# Fitting a minibinder to a thioredoxin-like protein from Dielma fastidiosa

A surface that mixes nonpolar side chains, backbone polar groups and charges of both signs poses a chemical problem. Covering the nonpolar parts releases water favorably, but any polar group buried along the way needs a new partner. The site considered here, on a thioredoxin-like protein from Dielma fastidiosa, is such a surface, and the binder is a 90-residue miniprotein. All structures and effects described here are computed, and none rests on a binding measurement.

Target sequence: MKKFKLIQLNGDVCAGCAQNLPVVRQVLANRDDCDFVEIGELEEIAKIVRRYGLTHLPALVLLGNNEFIGEVHGYQPEEILAVWLDAKIEQFNRQGERA

Starting binder sequence: MSEVERMLDSLLDWIERNVFGRRDPAADEELAEVLARYLLRLQRKFGPEARDEIEAFVERRVAGRSPEIYRRHRRMFRRALRAFRRLARN

The site comprises a target strand (Glu71, Val72), the following loop (His73 to Pro77) and a helix (Glu79 to Arg94). The binder's first helix meets the strand, the loop and the target's Ile80 and Trp84, while its second lies along the target helix. Each variant carries one swap and is compared with the template, meaning the best design so far.

## Arginine 37 to glutamate

Swapping arginine 37 to glutamate in the binder's second helix has a negative predicted effect. Arg37 lies against the target's Val83 and Ala87 and forms a salt bridge with Glu90, although it also sits near the like-charged Arg94. With glutamate, the complex cannot be modelled reliably. A shorter, negative side chain might suit Arg94, but it probably covers less nonpolar surface and repels Glu90.

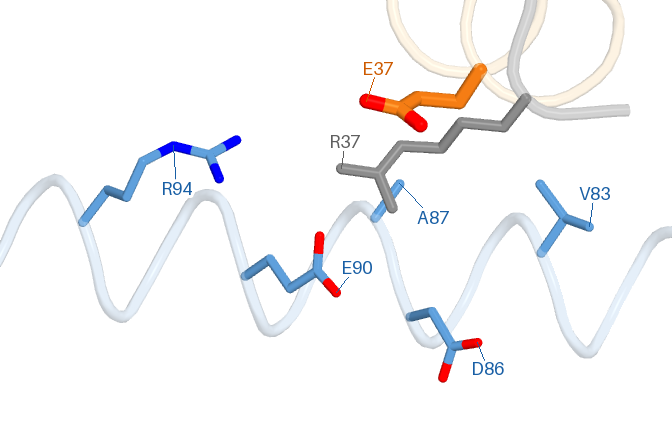
Arginine 37 to glutamate near Val83, Ala87, Glu90 and Arg94, with the old side chain gray, the new one orange and target residues blue. Dashes in these pictures mark polar contacts in a single prediction; the text follows the consensus of the predictions, so the two can differ.

## Tryptophan 14 to tyrosine

With tryptophan 14 changed to tyrosine, predicted binding is reduced. From the first helix, Trp14 touches the target's Val72, Ile80 and Trp84 and hydrogen-bonds to Gln76. The variant has no dependable placement on the target. Tyrosine is also aromatic and can donate a hydrogen bond, but its smaller ring and differently placed donor probably cannot serve all these partners at once.

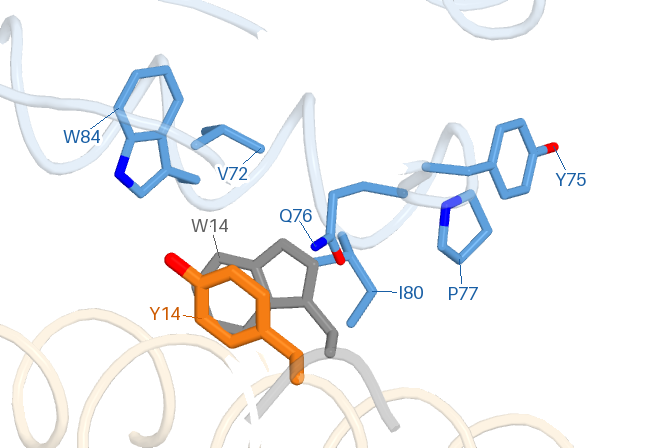
Tryptophan 14 to tyrosine, shown with the target's Val72, Gln76, Ile80 and Trp84.

## Glutamate 30 to tyrosine

The modelled interaction gets weaker when glutamate 30 becomes tyrosine. Glu30, in the second helix, rests against the target's Lys88 and makes a salt bridge with it. A neutral ring cannot supply that charge pairing, which may be why the variant's binding arrangement is uncertain.

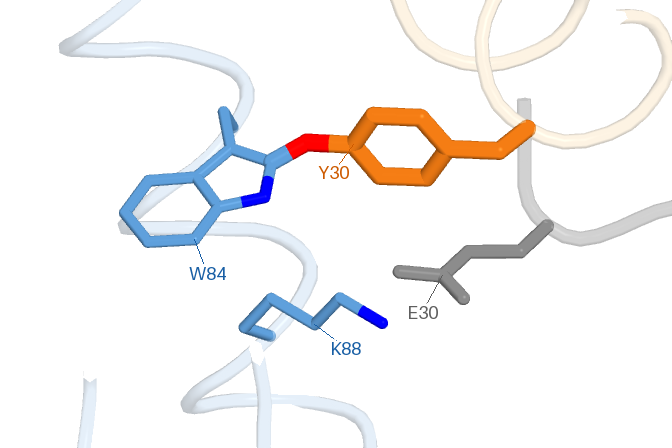
Glutamate 30 to tyrosine beside the target's Trp84 and Lys88.

## Arginine 41 to tryptophan

Replacing arginine 41 with tryptophan is predicted to be tolerated, with no clear gain. Arg41, farther along the second helix, leans on the target's Val83, whereas tryptophan leans on Glu79. One contact seems to compensate for the other, and the starting design remains the template.

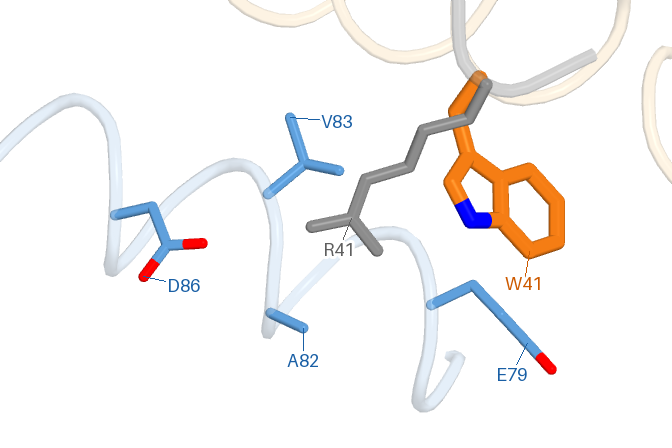
Arginine 41 to tryptophan, with the target's Glu79, Val83 and Asp86.

## Tyrosine 38 to aspartate

Changing tyrosine 38 to aspartate is predicted to be damaging. This second-helix ring covers the target's Glu79 and Ile80, and without it the model finds no trustworthy fit. Aspartate likely leaves Ile80 less covered while bringing a negative charge toward Glu79.

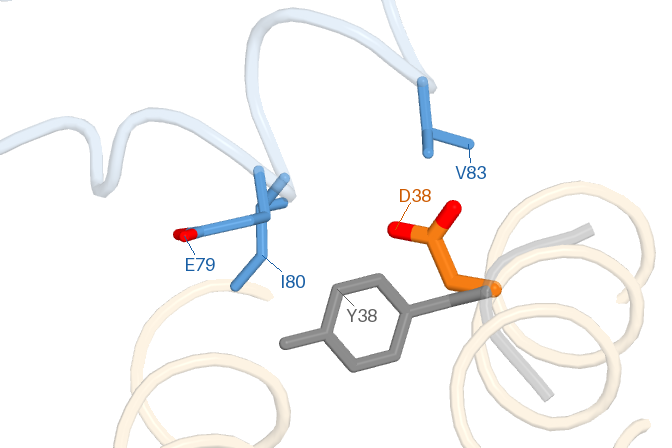
Tyrosine 38 to aspartate near the target's Glu79, Ile80 and Val83, with the variant laid onto the earlier design's pose.

## Glutamate 30 to phenylalanine

For glutamate 30 to phenylalanine, the predicted effect is negative. The carboxylate that pairs with the target's Lys88 is gone, and the binder's position again becomes uncertain. Since phenylalanine lacks tyrosine's hydroxyl, that group is unlikely to explain the earlier result. Both rings give up the charge and add bulk.

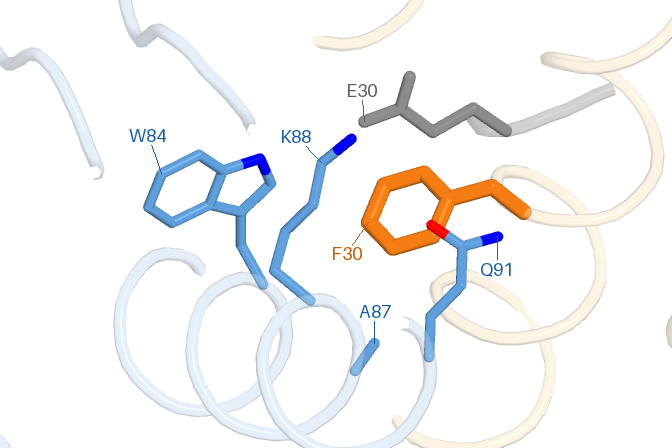
Glutamate 30 to phenylalanine, drawn with the target's Trp84, Ala87 and Lys88.

## Asparagine 18 to phenylalanine

Predicted binding is reduced by swapping asparagine 18 to phenylalanine. In the first helix, Asn18 touches the target's Val72 and hydrogen-bonds to the backbone of His73. No reliable complex emerges with phenylalanine. Its ring might suit a valine neighbor, but it cannot make that hydrogen bond and may be too bulky so close to the target's main chain.

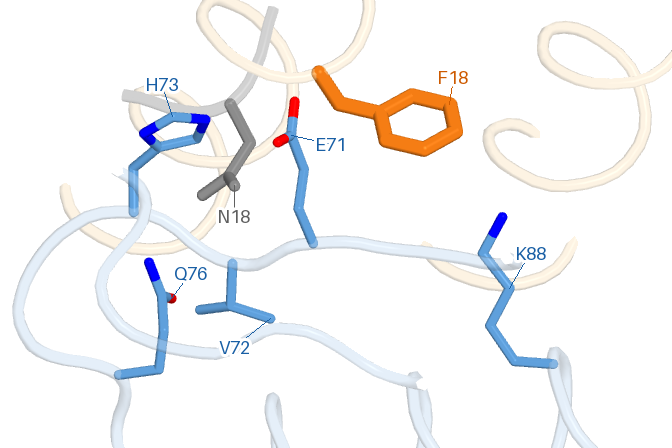
Asparagine 18 to phenylalanine next to the target's Glu71, Val72 and His73.

## Glutamate 30 to arginine

When glutamate 30 is replaced by arginine, the modelled interaction gets weaker. The swap puts a positive charge where the target's Lys88 had a negative partner, and the model cannot settle the binder on the site. Arginine and the two rings all lack a carboxylate, which makes the lost salt bridge their simplest shared explanation.

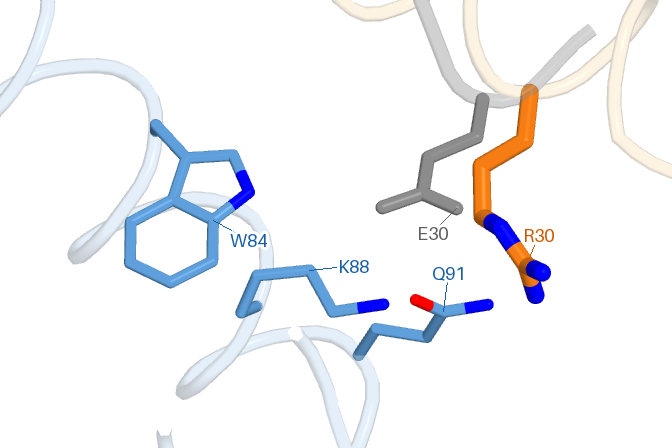
Glutamate 30 to arginine near the target's Trp84 and Lys88, with the variant laid onto the earlier design's pose.

## Asparagine 18 to glutamine

With asparagine 18 changed to glutamine, predicted binding is greatly improved. Gln18 keeps the contact with the target's Val72 and the hydrogen bond to the His73 backbone, and now also nestles against His73. Elsewhere, the binder's Glu30 gains a hydrogen bond to the target's Trp84.

Glutamine offers the same amide on a chain one methylene longer. That reach plausibly lets the binder seat better while preserving the polar bond that phenylalanine cannot make. This variant becomes the template.

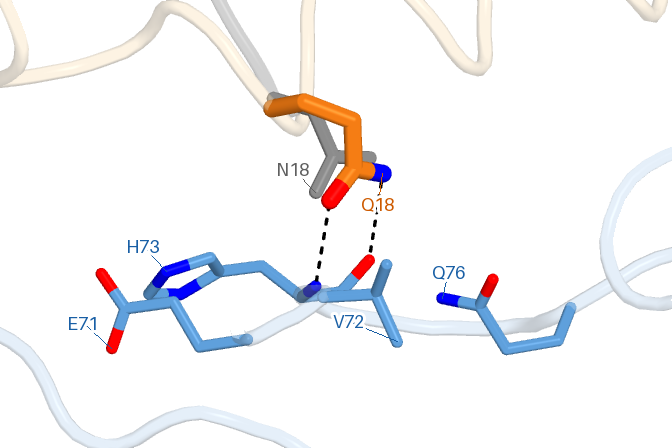
Asparagine 18 to glutamine, shown with the target's Val72, His73 and Gln76.

## Glycine 21 to alanine

Swapping glycine 21 to alanine is predicted to be advantageous. Gly21, at the end of the first helix, only grazes the target's His56, while Ala21 sits against His73. The neighboring binder residue, Arg22, gains contact with His73 and a hydrogen bond to the Glu71 backbone, and the binder's Trp14 shows renewed contact with Val72.

The methyl group adds nonpolar surface, and because alanine favors helices more than glycine does, it may also steady the segment leading to Arg22. The template now carries Gln18 and Ala21.

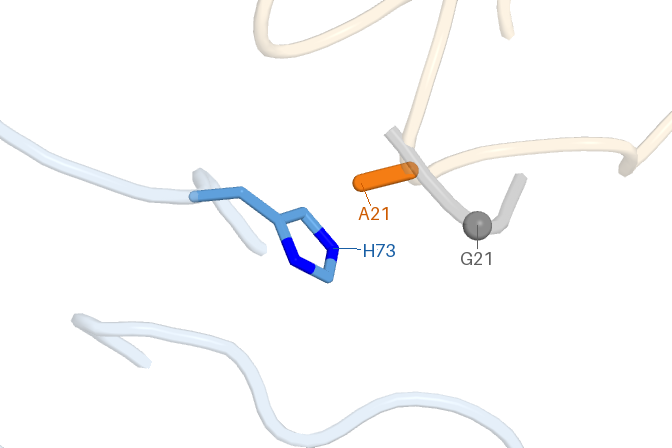
Glycine 21 to alanine beside the target's His73, with the old binder laid onto the new pose.

## Arginine 41 to lysine

Predicted binding is essentially unchanged when arginine 41 becomes lysine. Arginine rests on the target's Val83, whereas lysine only brushes Val83 and Glu79. Together with the tryptophan variant, this suggests that the exact contacts at this position matter little. The template keeps Arg41.

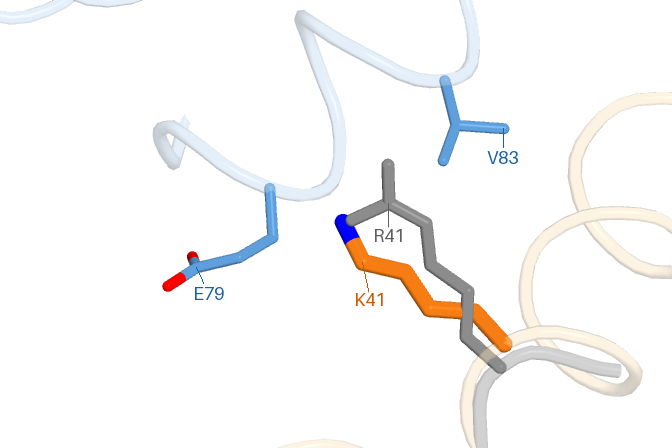
Arginine 41 to lysine, with the target's Glu79 and Val83.

## Glutamate 30 to tyrosine in the current template

Glutamate 30 to tyrosine, now alongside Gln18 and Ala21, has a strongly negative predicted effect. In this template, Glu30 touches the target's Trp84 and Lys88, hydrogen-bonding to the first and forming a salt bridge with the second. With tyrosine, the complex again has no dependable arrangement. The larger penalty may reflect both the extra work the carboxylate now does and a better template with more to lose.

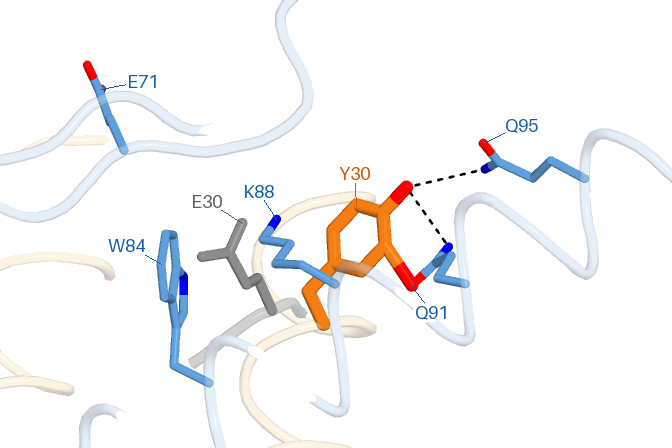
Glutamate 30 to tyrosine near the target's Trp84, Lys88 and Gln91.

## Arginine 22 to phenylalanine

The modelled interaction gets much weaker on changing arginine 22 to phenylalanine. From the loop after the first helix, Arg22 lies along the target's Glu71 and His73, with both a salt bridge to Glu71 and a hydrogen bond to its backbone. Phenylalanine still touches these residues but makes neither polar bond.

The binder's Glu30 also loses its hydrogen bond to Trp84 and its close fit against Trp84 and Lys88, while Arg41 gains a salt bridge with the target's Asp86. Surface contact alone apparently cannot replace arginine's polar bonds.

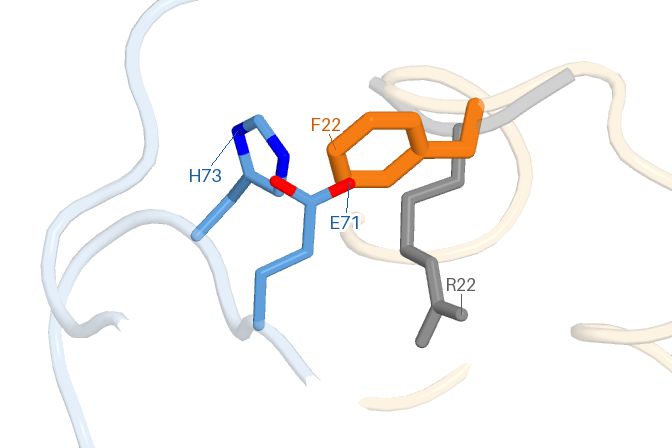
Arginine 22 to phenylalanine against the target's Glu71 and His73.

## Arginine 23 to lysine

Exchanging arginine 23 for lysine is predicted to be tolerated, leaving the design about level with the template. Neither side chain makes lasting contact with the target from this loop position, and the charge is conserved. The binder's Glu30 loses some contact with the target's Trp84, at no evident cost. The swap is not carried forward.

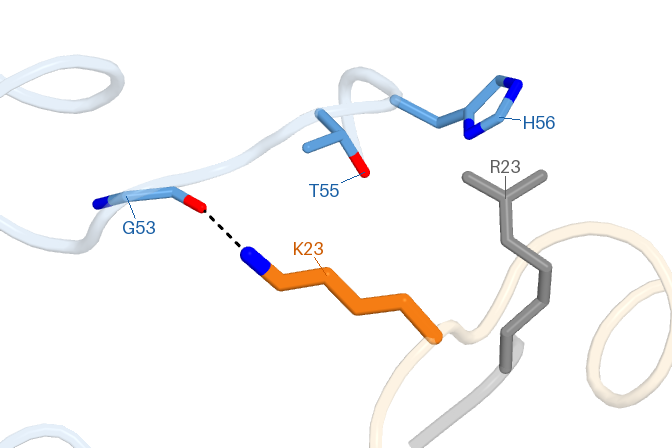
Arginine 23 to lysine, drawn with the target's Gly53, Thr55 and His56.

## Arginine 22 to histidine

Arginine 22 to histidine is predicted to be damaging. Shorter and mostly uncharged, histidine keeps no consistent hold on the target, so the interactions with Glu71 and His73 disappear. The binder's Glu30 fits less closely against Trp84, and Arg41 again pairs with Asp86.

Both replacements at position 22 point to a need for arginine's polar bonds to Glu71. The local contacts do not explain why histidine costs less than phenylalanine, though Glu30 is less disturbed here.

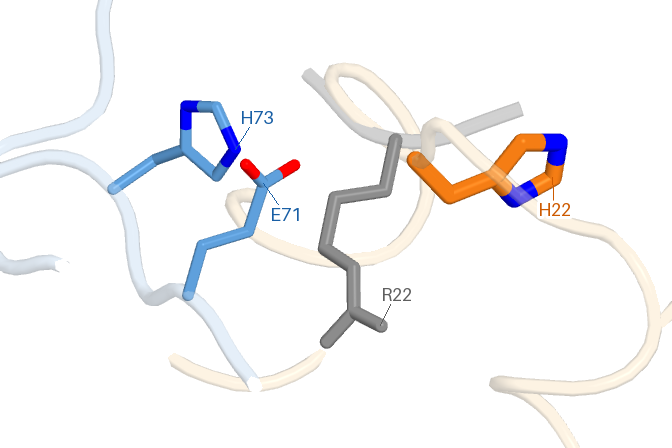
Arginine 22 to histidine, shown with the target's Glu71 and His73.

## Serine 10 to glutamate

The predicted effect of swapping serine 10 to glutamate is positive. In the first helix, Ser10 only skims the target's Pro77 and Ile80, whereas Glu10 settles against Pro77. Proline has no charge to pair with, so the gain may come from the longer side chain's methylenes meeting its ring, or from glutamate's greater preference for helices.

The binder's Arg41 also gains the salt bridge with Asp86, but that bridge appears in both position 22 variants too and is no guarantee of improvement. Glu10 joins the template.

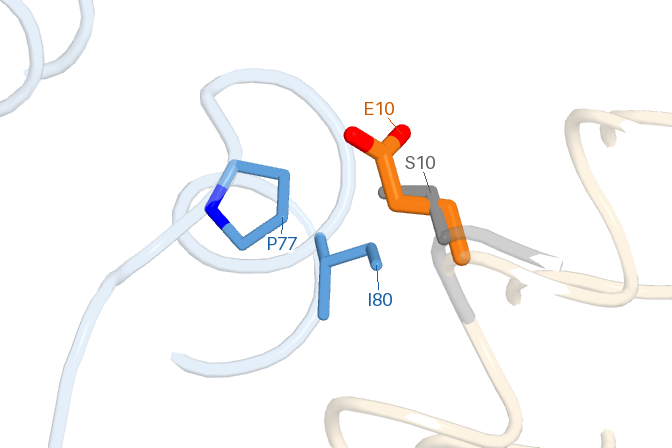
Serine 10 to glutamate beside the target's Pro77 and Ile80.

## The resulting design

The best design overall combines serine 10 to glutamate, asparagine 18 to glutamine and glycine 21 to alanine. Its predicted binding is greatly improved over the start, and its interface is modelled with confidence.

Final binder sequence: MSEVERMLDELLDWIERQVFARRDPAADEELAEVLARYLLRLQRKFGPEARDEIEAFVERRVAGRSPEIYRRHRRMFRRALRAFRRLARN

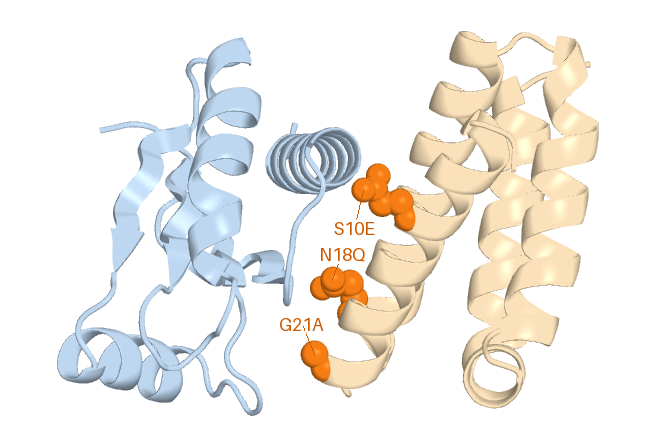
The whole final complex, with the target pale blue, the binder pale orange and the side chains that differ from the start as orange spheres.

## What this target wants from a binder

The predictions favor large aromatic side chains over the nonpolar patch: binder Trp14 against the target's Ile80 and Trp84, with a hydrogen bond to Gln76, and Tyr38 against Glu79 and Ile80. The binder's Leu11 and Val34 add to this cover and Arg17 bonds to the target's Tyr75 backbone, but these three are untested.

Along the target's strand and loop, the models prefer polar groups with enough reach: glutamine at binder position 18 for the His73 backbone and arginine at 22 for Glu71. They also favor modest added contact, from alanine at 21 against His73 and glutamate at 10 against Pro77.

On the target helix, they favor complementary charges, with binder Glu30 serving Lys88 and Trp84, and Arg37 serving Glu90. Binder positions 23 and 41 accept the swaps tried without predicted gain. The changes to avoid, according to these predictions, are reversing the charge at 30 or 37, shrinking the aromatics at 14 or 38, and putting rings in place of the polar side chains at 18, 22 or 30.